Biochemist: This site asks a binder to cover leucine and aromatic side chains while accommodating the charged and polar groups around them. The target is a DUF6968 domain-containing protein from Actinomycetes, possibly just one domain of it, and the binder is a 63-residue minibinder.

Target sequence: MATTDELGETVAERLLEAVAPDGTRTPVTVRLGRPRPDDSSAHGDWCCPCRIVGLGEDIVTVAFGVDSLQALLLGVYKVRLTLEERARAAGVRLEWLERMDLALEVVPVPRDLEATDTPTADGLPAGLPRPPVAPGSA

Starting binder: VNFLELKNPRVYREHSPEERIAALEKALDEDPDIVSTADGEFALYVLTYEFGMEEAAEIVRRR

A model of the two together, with the target as the first chain:
């Protein structure tokens, strides 16, 4: 299992700043690694490695999912929660582009019991208005 | 089974509904604030919304 704790290829990165009460600003880097199959799963599950540098412990953790997209989306959510906890523990606030909004919102969508709707990562129902126009309309 | 490990779908599938409930209840007994931690909040979300463990949110709400 040691090999599953490596970040691997970074597929997404965001640079934030931690701002202390005295105004001191220090960089915080978020990285998401390429989702990869979870070799310990008999069901074809995936994991997405995540790393936060500059705020708290610098370790690689993973978010699990039943496919690569679920793992990636849950990785973003895990990072958001982890950043919030670490900022609180360190007594700092986090900023992105000098804003308090880190733009890491992943809103849950309630699971449909018997419906055919497919949930989206941002919490909106599947089938939002304006589906793509088919090519060749001319 | 550890409550925080249930967020892994492999671990989740390996345990019965009764075992999953007991793991959450034990975690809350040992640390009532566990679901306010990043790891606990994440696990609770996965169990409730991704895996459909309807009992998870209710158990936390009643505590």
């Amino acid at each position: 299992m040691a090999t599953t704790d490596e970040l691997g290829e970074t597929v997404a990165e965001r640079l934030l700043e931690a701002v202390a009460p005295d105004g001191t600003r220090t960089p915080v880097t978020v990285r998401l690694g390429r989702p990869r199959p979870d070799d310990s799963s008999a069901h074809g599950d995936w994991c997405c490695p995540c790393r936060i540098v500059g705020l708290g412990e610098d370790i690689v953790t993973v978010a699990f999912g039943v496919d690569s997209l679920q793992a990636l989306l849950l990785g973003v959510y895990k990072v958001r929660l982890t950043l919030e906890e670490r900022a609180r523990a360190a007594g700092v606030r986090l900023e992105w582009l000098e804003r308090m909004d880190l733009a890491l919102e992943v809103v849950p969508v309630p699971r449909d019991l018997e419906a055919t709707d497919t949930p989206t990562a941002d919490g909106l129902p599947a089938g939002l208005p304006r589906p793509p126009v088919a090519p060749g309309s001319a | 089974v550890n409550f925080l490990e249930l967020k892994n779908p492999r671990v989740y599938r390996e345990h019965s509904p009764e075992e999953r409930i007991a793991a959450l209840e034990k975690a809350l007994d040992e640390d009532p604030d566990i679901v306010s931690t990043a790891d606990g909040e994440f696990a609770l979300y996965v169990l409730t919304y991704e895996f459909g463990m309807e009992e998870a949110a209710e158990i936390v709400r009643r505590r």

How do they meet?

Structural biologist: The structures are computed, so every effect on binding is a prediction, not a measurement. The binder's third helix lies against the target's helical residues L74, Y77, K78 and L81, while its first helix reaches target H43, D45, F64 and V66. Each step mutates the binder and is compared with the parent, the best design so far.

Biochemist: What happens with F to Y at position 42 and E to K at position 50?

Structural biologist: Both are in the third helix. F42 rests against target L74, Y77, K78 and L81, while E50 hydrogen-bonds to Q70 and touches L74. The variant scores below the parent and has no reliable pose. Adding a hydroxyl in a greasy patch or reversing the charge could be responsible.

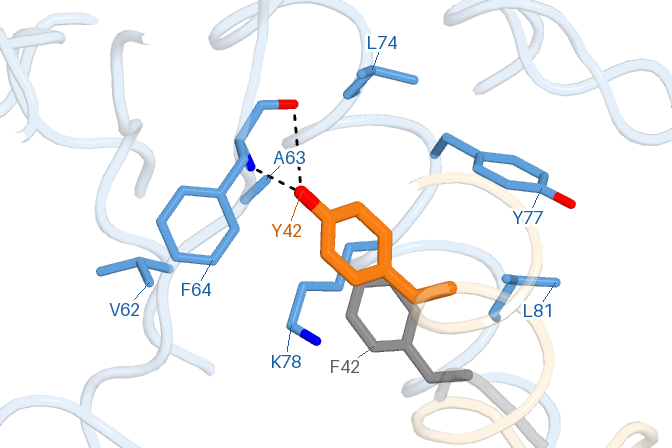
F to Y at position 42 near target L74, Y77 and L81, with the old side chain gray, the new one orange and target residues blue. Only one of the repeated predictions is pictured each time, with dashes for its possible hydrogen bonds; the text follows the consensus of the predictions, so the two can differ.

Biochemist: And Y to H at position 45, with G to A at position 52?

Structural biologist: Y45, in the third helix, covers target L74, Y77 and P108; G52 is a loop residue with no stable contact. The pair is expected to hurt, and the binder's placement becomes uncertain. Histidine offers less nonpolar surface, though alanine might also strain the loop.

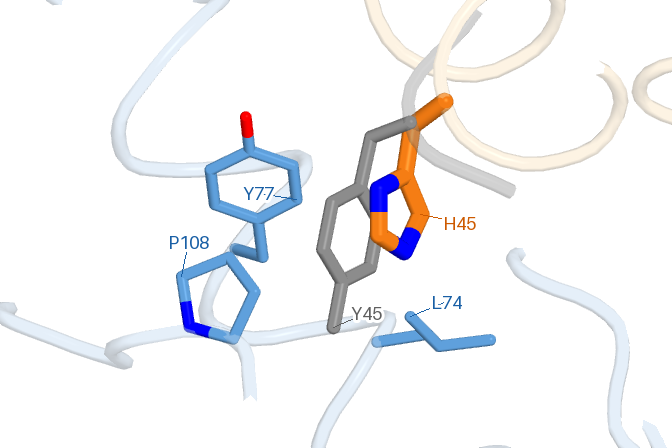
Y to H at position 45, overlaid on the parent's pose beside target L74, Y77 and P108.

Biochemist: Next comes P to M at position 9, with F to L at position 42.

Structural biologist: P9, in the first helix, meets target D45, F64 and V66, and F42 occupies the patch around L74. The score is essentially unchanged, so the parent stays. The binder shifts: M9 trades V66 for G65, L42 keeps only Y77 and K78, and binder V46 leaves L74. New contacts may compensate, with binder R10 hydrogen-bonding to target S40 and binder F51 reaching V66.

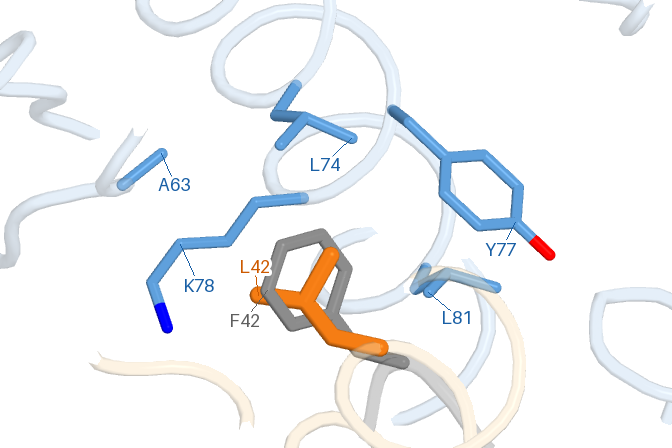
F to L at position 42, with target L74, Y77, K78 and L81.

Biochemist: What about N to H at position 8 and A to Y at position 38?

Structural biologist: Loop residue N8 leans on target F64. A38, in the third helix, fits against target L81 and E85, with a backbone hydrogen bond to E85. This variant is inferior by the score, with no dependable pose. Tyrosine may be too bulky there, but the histidine could contribute.

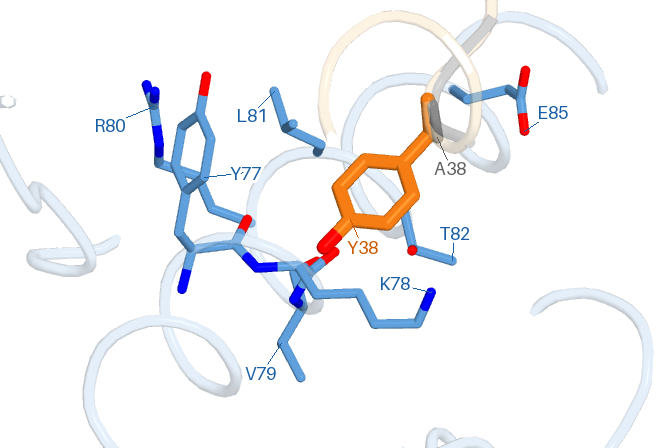
A to Y at position 38, overlaid on the parent's pose near target L81, T82 and E85.

Biochemist: Take E to W at position 41 and Y to Q at position 45.

Structural biologist: E41, also in the third helix, touches target L81, and Y45 covers L74, Y77 and P108. A weaker binder is expected, and no convincing pose emerges. Glutamine gives up the aromatic surface, which tryptophan a turn away presumably cannot replace.

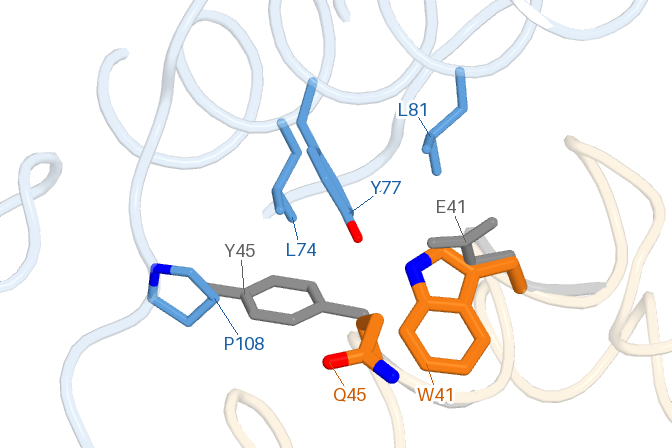
E to W at position 41 and Y to Q at position 45, overlaid on the parent's pose by target L74, Y77 and L81.

Biochemist: How do K to D at position 7 and M to Q at position 53 fare?

Structural biologist: Both lie in loops. K7 only grazes target F64 and K78, and M53 has no consistent contact. The modelled interface improves greatly, and this becomes the parent. The pose shifts, yet D7 merely brushes the same residues and Q53 stays uninvolved. Removing a positive charge near target K78 may relieve repulsion, but the contacts do not explain the gain, and neither mutation is isolated.

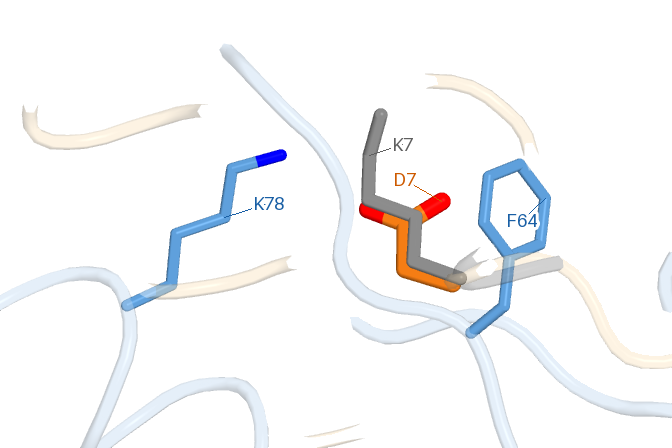
K to D at position 7 near target F64 and K78, with the old binder overlaid on the new pose.

Biochemist: Then R to N at position 10, with A to G at position 38?

Structural biologist: R10, in the first helix, skims target S40, S41 and D45, while A38 sits against L81 and E85. The result scores far below the parent and lacks a trustworthy pose. Glycine may loosen the helix, and asparagine removes a positive charge near target D45.

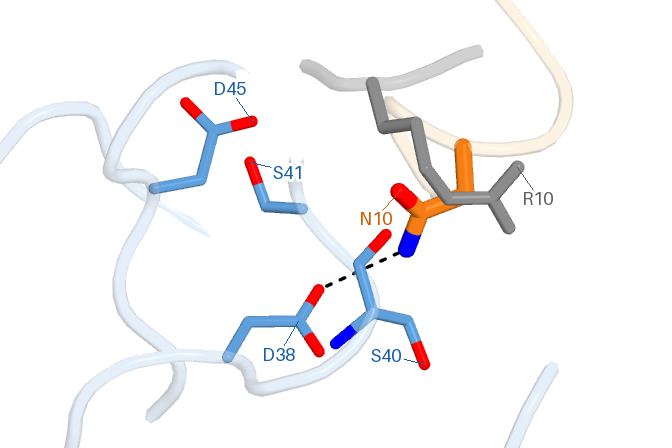
R to N at position 10, with target S40, S41 and D45.

Biochemist: What of N to E at position 8 and E to T at position 50?

Structural biologist: N8 contacts target F64, and E50 bonds to Q70 while touching L74. These mutations are expected to hurt. In a shifted pose, E8 keeps F64, but T50 hardly reaches Q70 or L74. Threonine is probably too short to maintain the hydrogen bond.

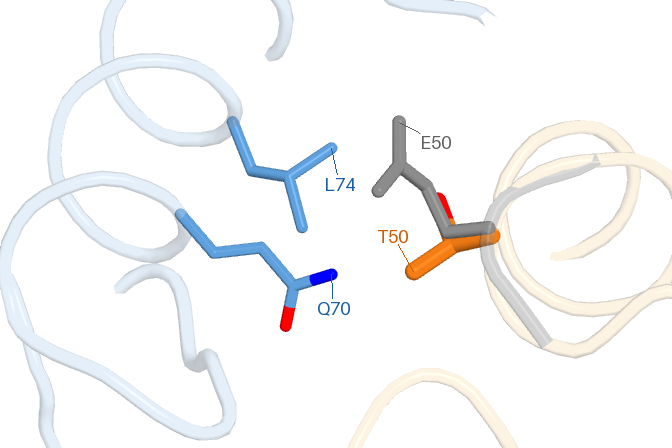
E to T at position 50 near target Q70 and L74, with the old binder overlaid on the new pose.

Biochemist: Consider A to L at position 38 and E to D at position 50.

Structural biologist: A38 holds the third helix against target L81 and E85, and E50 links it to Q70. The modelled interface deteriorates sharply, leaving no well-defined pose. Leucine may crowd its neighbors, while aspartate keeps the charge but shortens the reach.

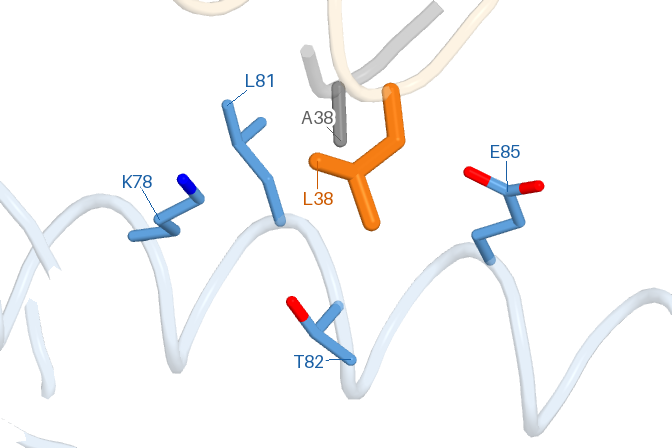
A to L at position 38, with target L81, T82 and E85.

Biochemist: And F to Y at position 42, now with E to L at position 50?

Structural biologist: F42 lies among target L74, Y77, K78 and L81, and E50 bonds to Q70. This is expected to be a much weaker binder. Y42 keeps those neighbors, but L50 cannot hydrogen-bond and only skims Q70 and P110. As the binder moves, its P9 loses target V66 and its V46 loses L74. These losses may outweigh a new salt bridge from binder D7 to target K78.

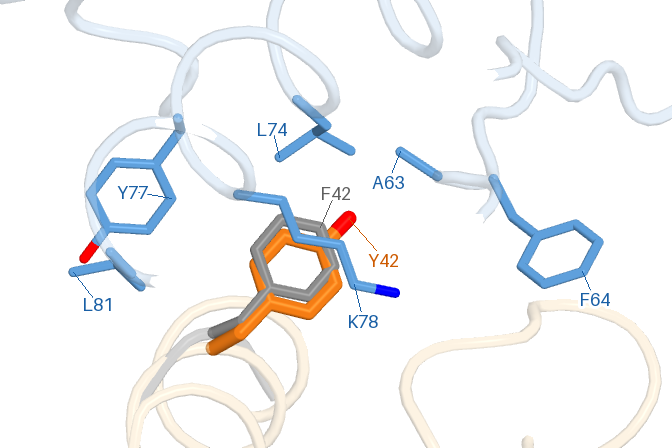
F to Y at position 42, with target F64, L74, Y77, K78 and L81.

Biochemist: What follows from Y to F at position 12 and A to L at position 56?

Structural biologist: Y12 is in the first helix and A56 in the fourth, neither in regular contact with the target. The variant is superior by the score and becomes the parent. F12 and L56 also stay off the interface, so target contacts offer no explanation. More hydrophobic side chains might firm up the binder's own fold.

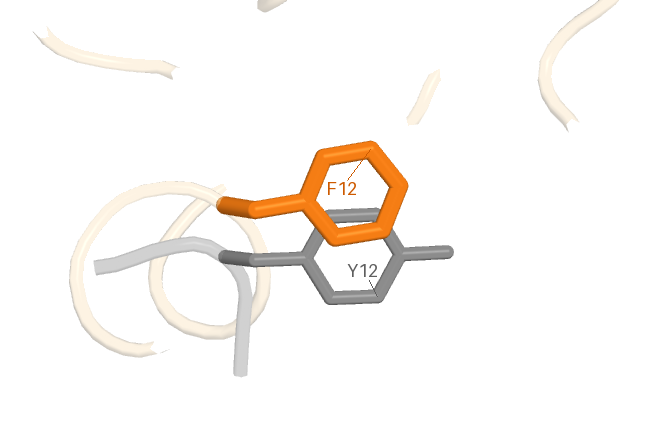
Y to F at position 12, with no target residue close enough to be drawn.

Biochemist: Now P to N at position 9, with E to K at position 50.

Structural biologist: P9 nestles against target D45, F64 and V66; E50 meets Q70 and L74. The pair scores below the parent. In the altered pose, N9 hydrogen-bonds to D45 but abandons F64 and V66. K50 bonds to the F64 backbone and only rests against Q70 and L74. Binder D7 pairs with target K78 and binder R10 touches S40, but V46 leaves target L74. The added polar contacts seem not to repay the lost packing.

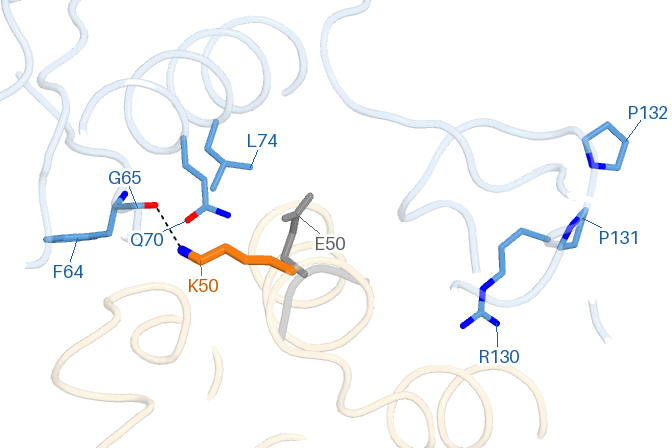
E to K at position 50, with target F64, Q70 and L74.

Biochemist: How about P to H at position 9 and R to M at position 13?

Structural biologist: P9 touches target D45, F64 and V66, and R13, a turn along, lies against H43 and forms a salt bridge with D45. The modelled interface deteriorates. The binder repositions, with H9 hydrogen-bonding to D45 and keeping V66 but losing F64. M13 retains only H43. A hydrogen bond may be a poor substitute for the charge pair.

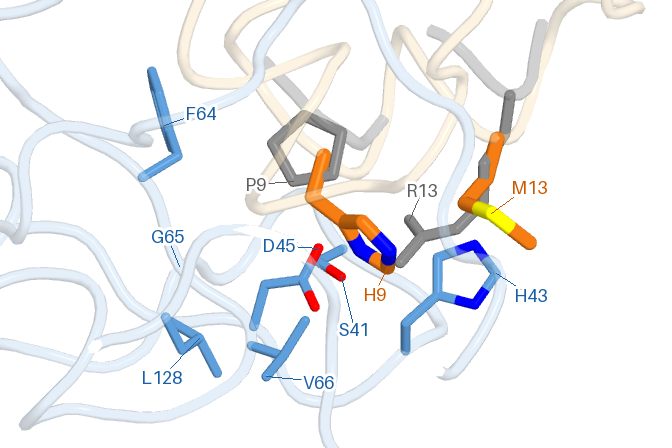
P to H at position 9 and R to M at position 13, with target H43, D45, F64 and V66.

Biochemist: What do E to Y at position 41 and E to H at position 50 do?

Structural biologist: E41 lies against target L81, and E50 against Q70 and L74. The mutations are expected to hurt badly. Yet in the shifted pose Y41 keeps L81, and H50 keeps its hydrogen bond and L74 while adding P108, P110 and a bond to the P108 backbone. Binder A38 also gains target T82. The contacts do not account for the decline, though losing both negative charges might matter.

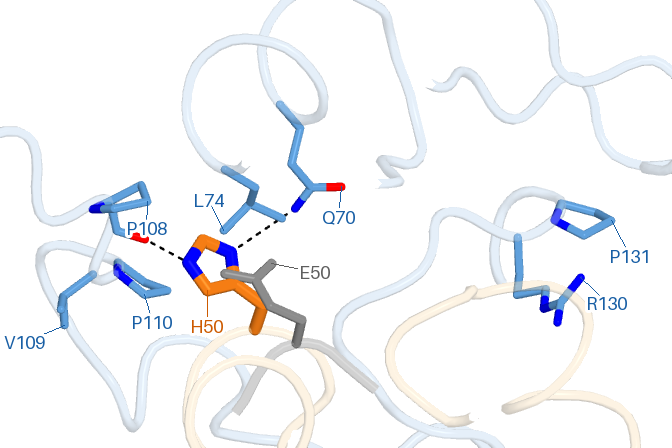
E to H at position 50, with target Q70, L74, P108 and P110.

Biochemist: And E to K at position 5, with R to Y at position 10?

Structural biologist: E5 is a loop residue without a lasting contact, and R10 lightly touches target S40, S41 and D45. The variant is far inferior by the score, and its pose is unresolved. Lysine reverses a charge and tyrosine removes one near target D45, so electrostatics is a possible cause.

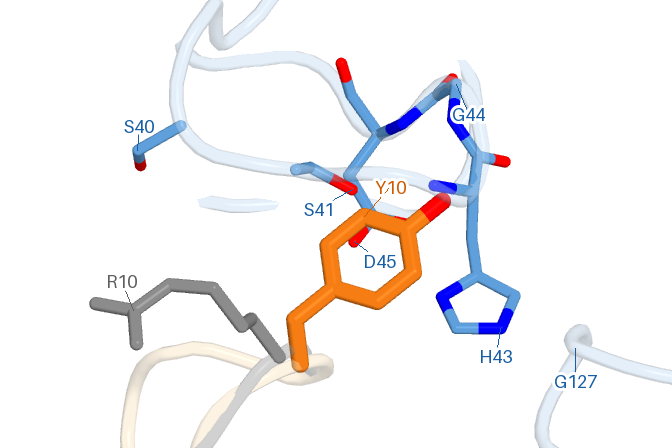
R to Y at position 10, overlaid on the parent's pose near target S40, S41 and D45.

Biochemist: Take F to I at position 42 and Y to F at position 49.

Structural biologist: F42 spans target L74, Y77, K78 and L81, while Y49, further along the helix, rests on P110 in this parent. Much weaker binding is expected. I42 loses L74, and F49 just grazes Q70. With the binder displaced, A38 loses its packing against target E85, V46 leaves L74, and E50 no longer bonds to Q70. Leucine at 42 also misses L74, without a net penalty, so isoleucine's branching or the missing hydroxyl at 49 may matter more.

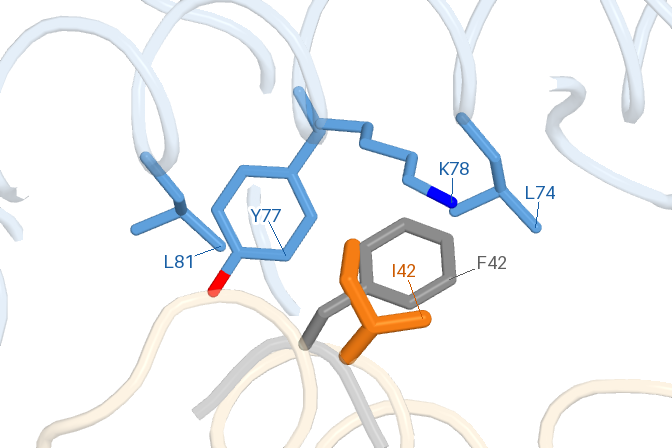
F to I at position 42 near target L74, Y77, K78 and L81, with the old binder overlaid on the new pose.

Biochemist: What about A to L at position 38, paired with E to Q at position 50?

Structural biologist: A38 has its packing on target L81 and E85 and its backbone bond to E85; E50 meets Q70 and L74. This scores well below the parent. The pose shifts, and L38 touches L81 and T82 but loses E85 entirely, while Q50 preserves glutamate's contacts. That suggests crowding at 38, although the lost charge at 50 cannot be excluded.

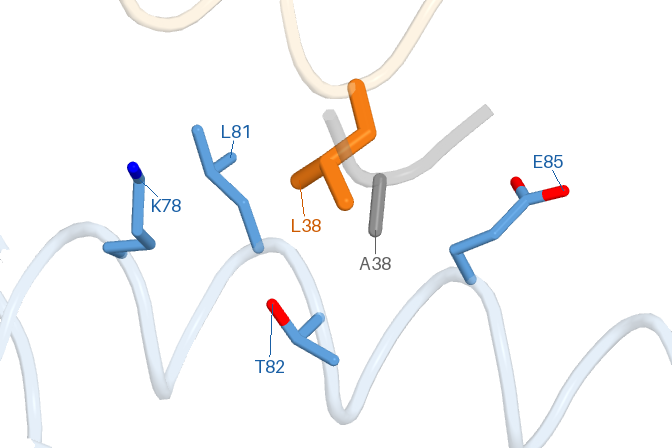
A to L at position 38, with target K78, L81, T82 and E85.

Biochemist: And E to D at position 41, with E to S at position 50?

Structural biologist: E41 touches target L81, and E50 bonds to Q70 beside L74. The modelled interface deteriorates markedly. The binder moves, with D41 keeping L81 and Y45 gaining target P108, but S50 only brushes P108, P110 and L113. Serine likely cannot reach Q70, and aspartate is less suited to a helix than glutamate.

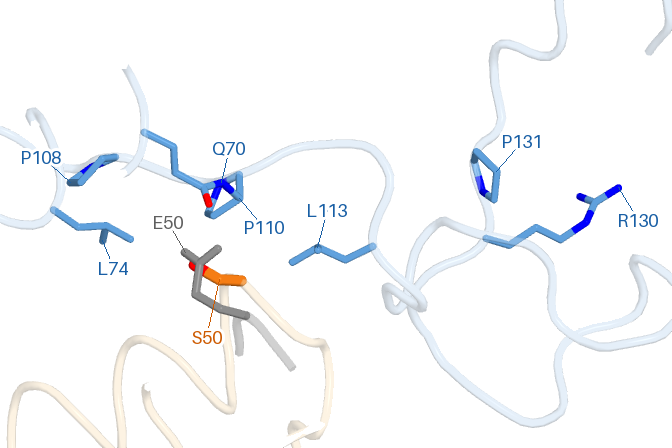
E to S at position 50, with target Q70, L74, P108, P110 and L113.

Biochemist: Which design comes out best overall?

Structural biologist: It carries K to D at position 7, M to Q at position 53, Y to F at position 12 and A to L at position 56. It scores far above the start, with a confidently predicted interface.

Final binder: VNFLELDNPRVFREHSPEERIAALEKALDEDPDIVSTADGEFALYVLTYEFGQEELAEIVRRR

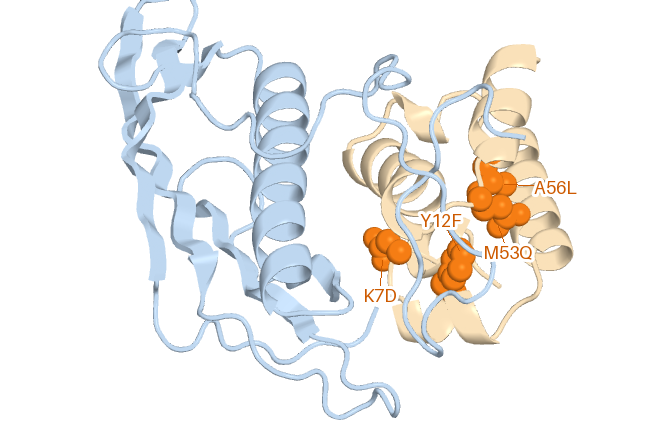
The whole final complex, with the target pale blue, the binder pale orange and side chains that differ from the start as orange spheres.

Biochemist: So what does this target want from a binder?

Structural biologist: The predictions favor preserving the original interface and tuning positions around it, although paired mutations leave individual preferences tentative. The third helix presents hydrophobic F42, Y45 and V46 to the patch around target L74, with Y49 on P110 and E41 on L81. Small alanine suits position 38 beside target E85, and glutamate suits position 50, reaching Q70. At the other patch, N8 and nonpolar P9 cover target F64, while positively charged R13 pairs with D45.

The favored peripheral pairs are acidic D7 with polar Q53, and hydrophobic F12 with L56. The predictions disfavor bulk or glycine at 38, smaller polar residues at 45, and replacing R10, R13 or E50. They also warn against trading nonpolar packing for extra hydrogen bonds.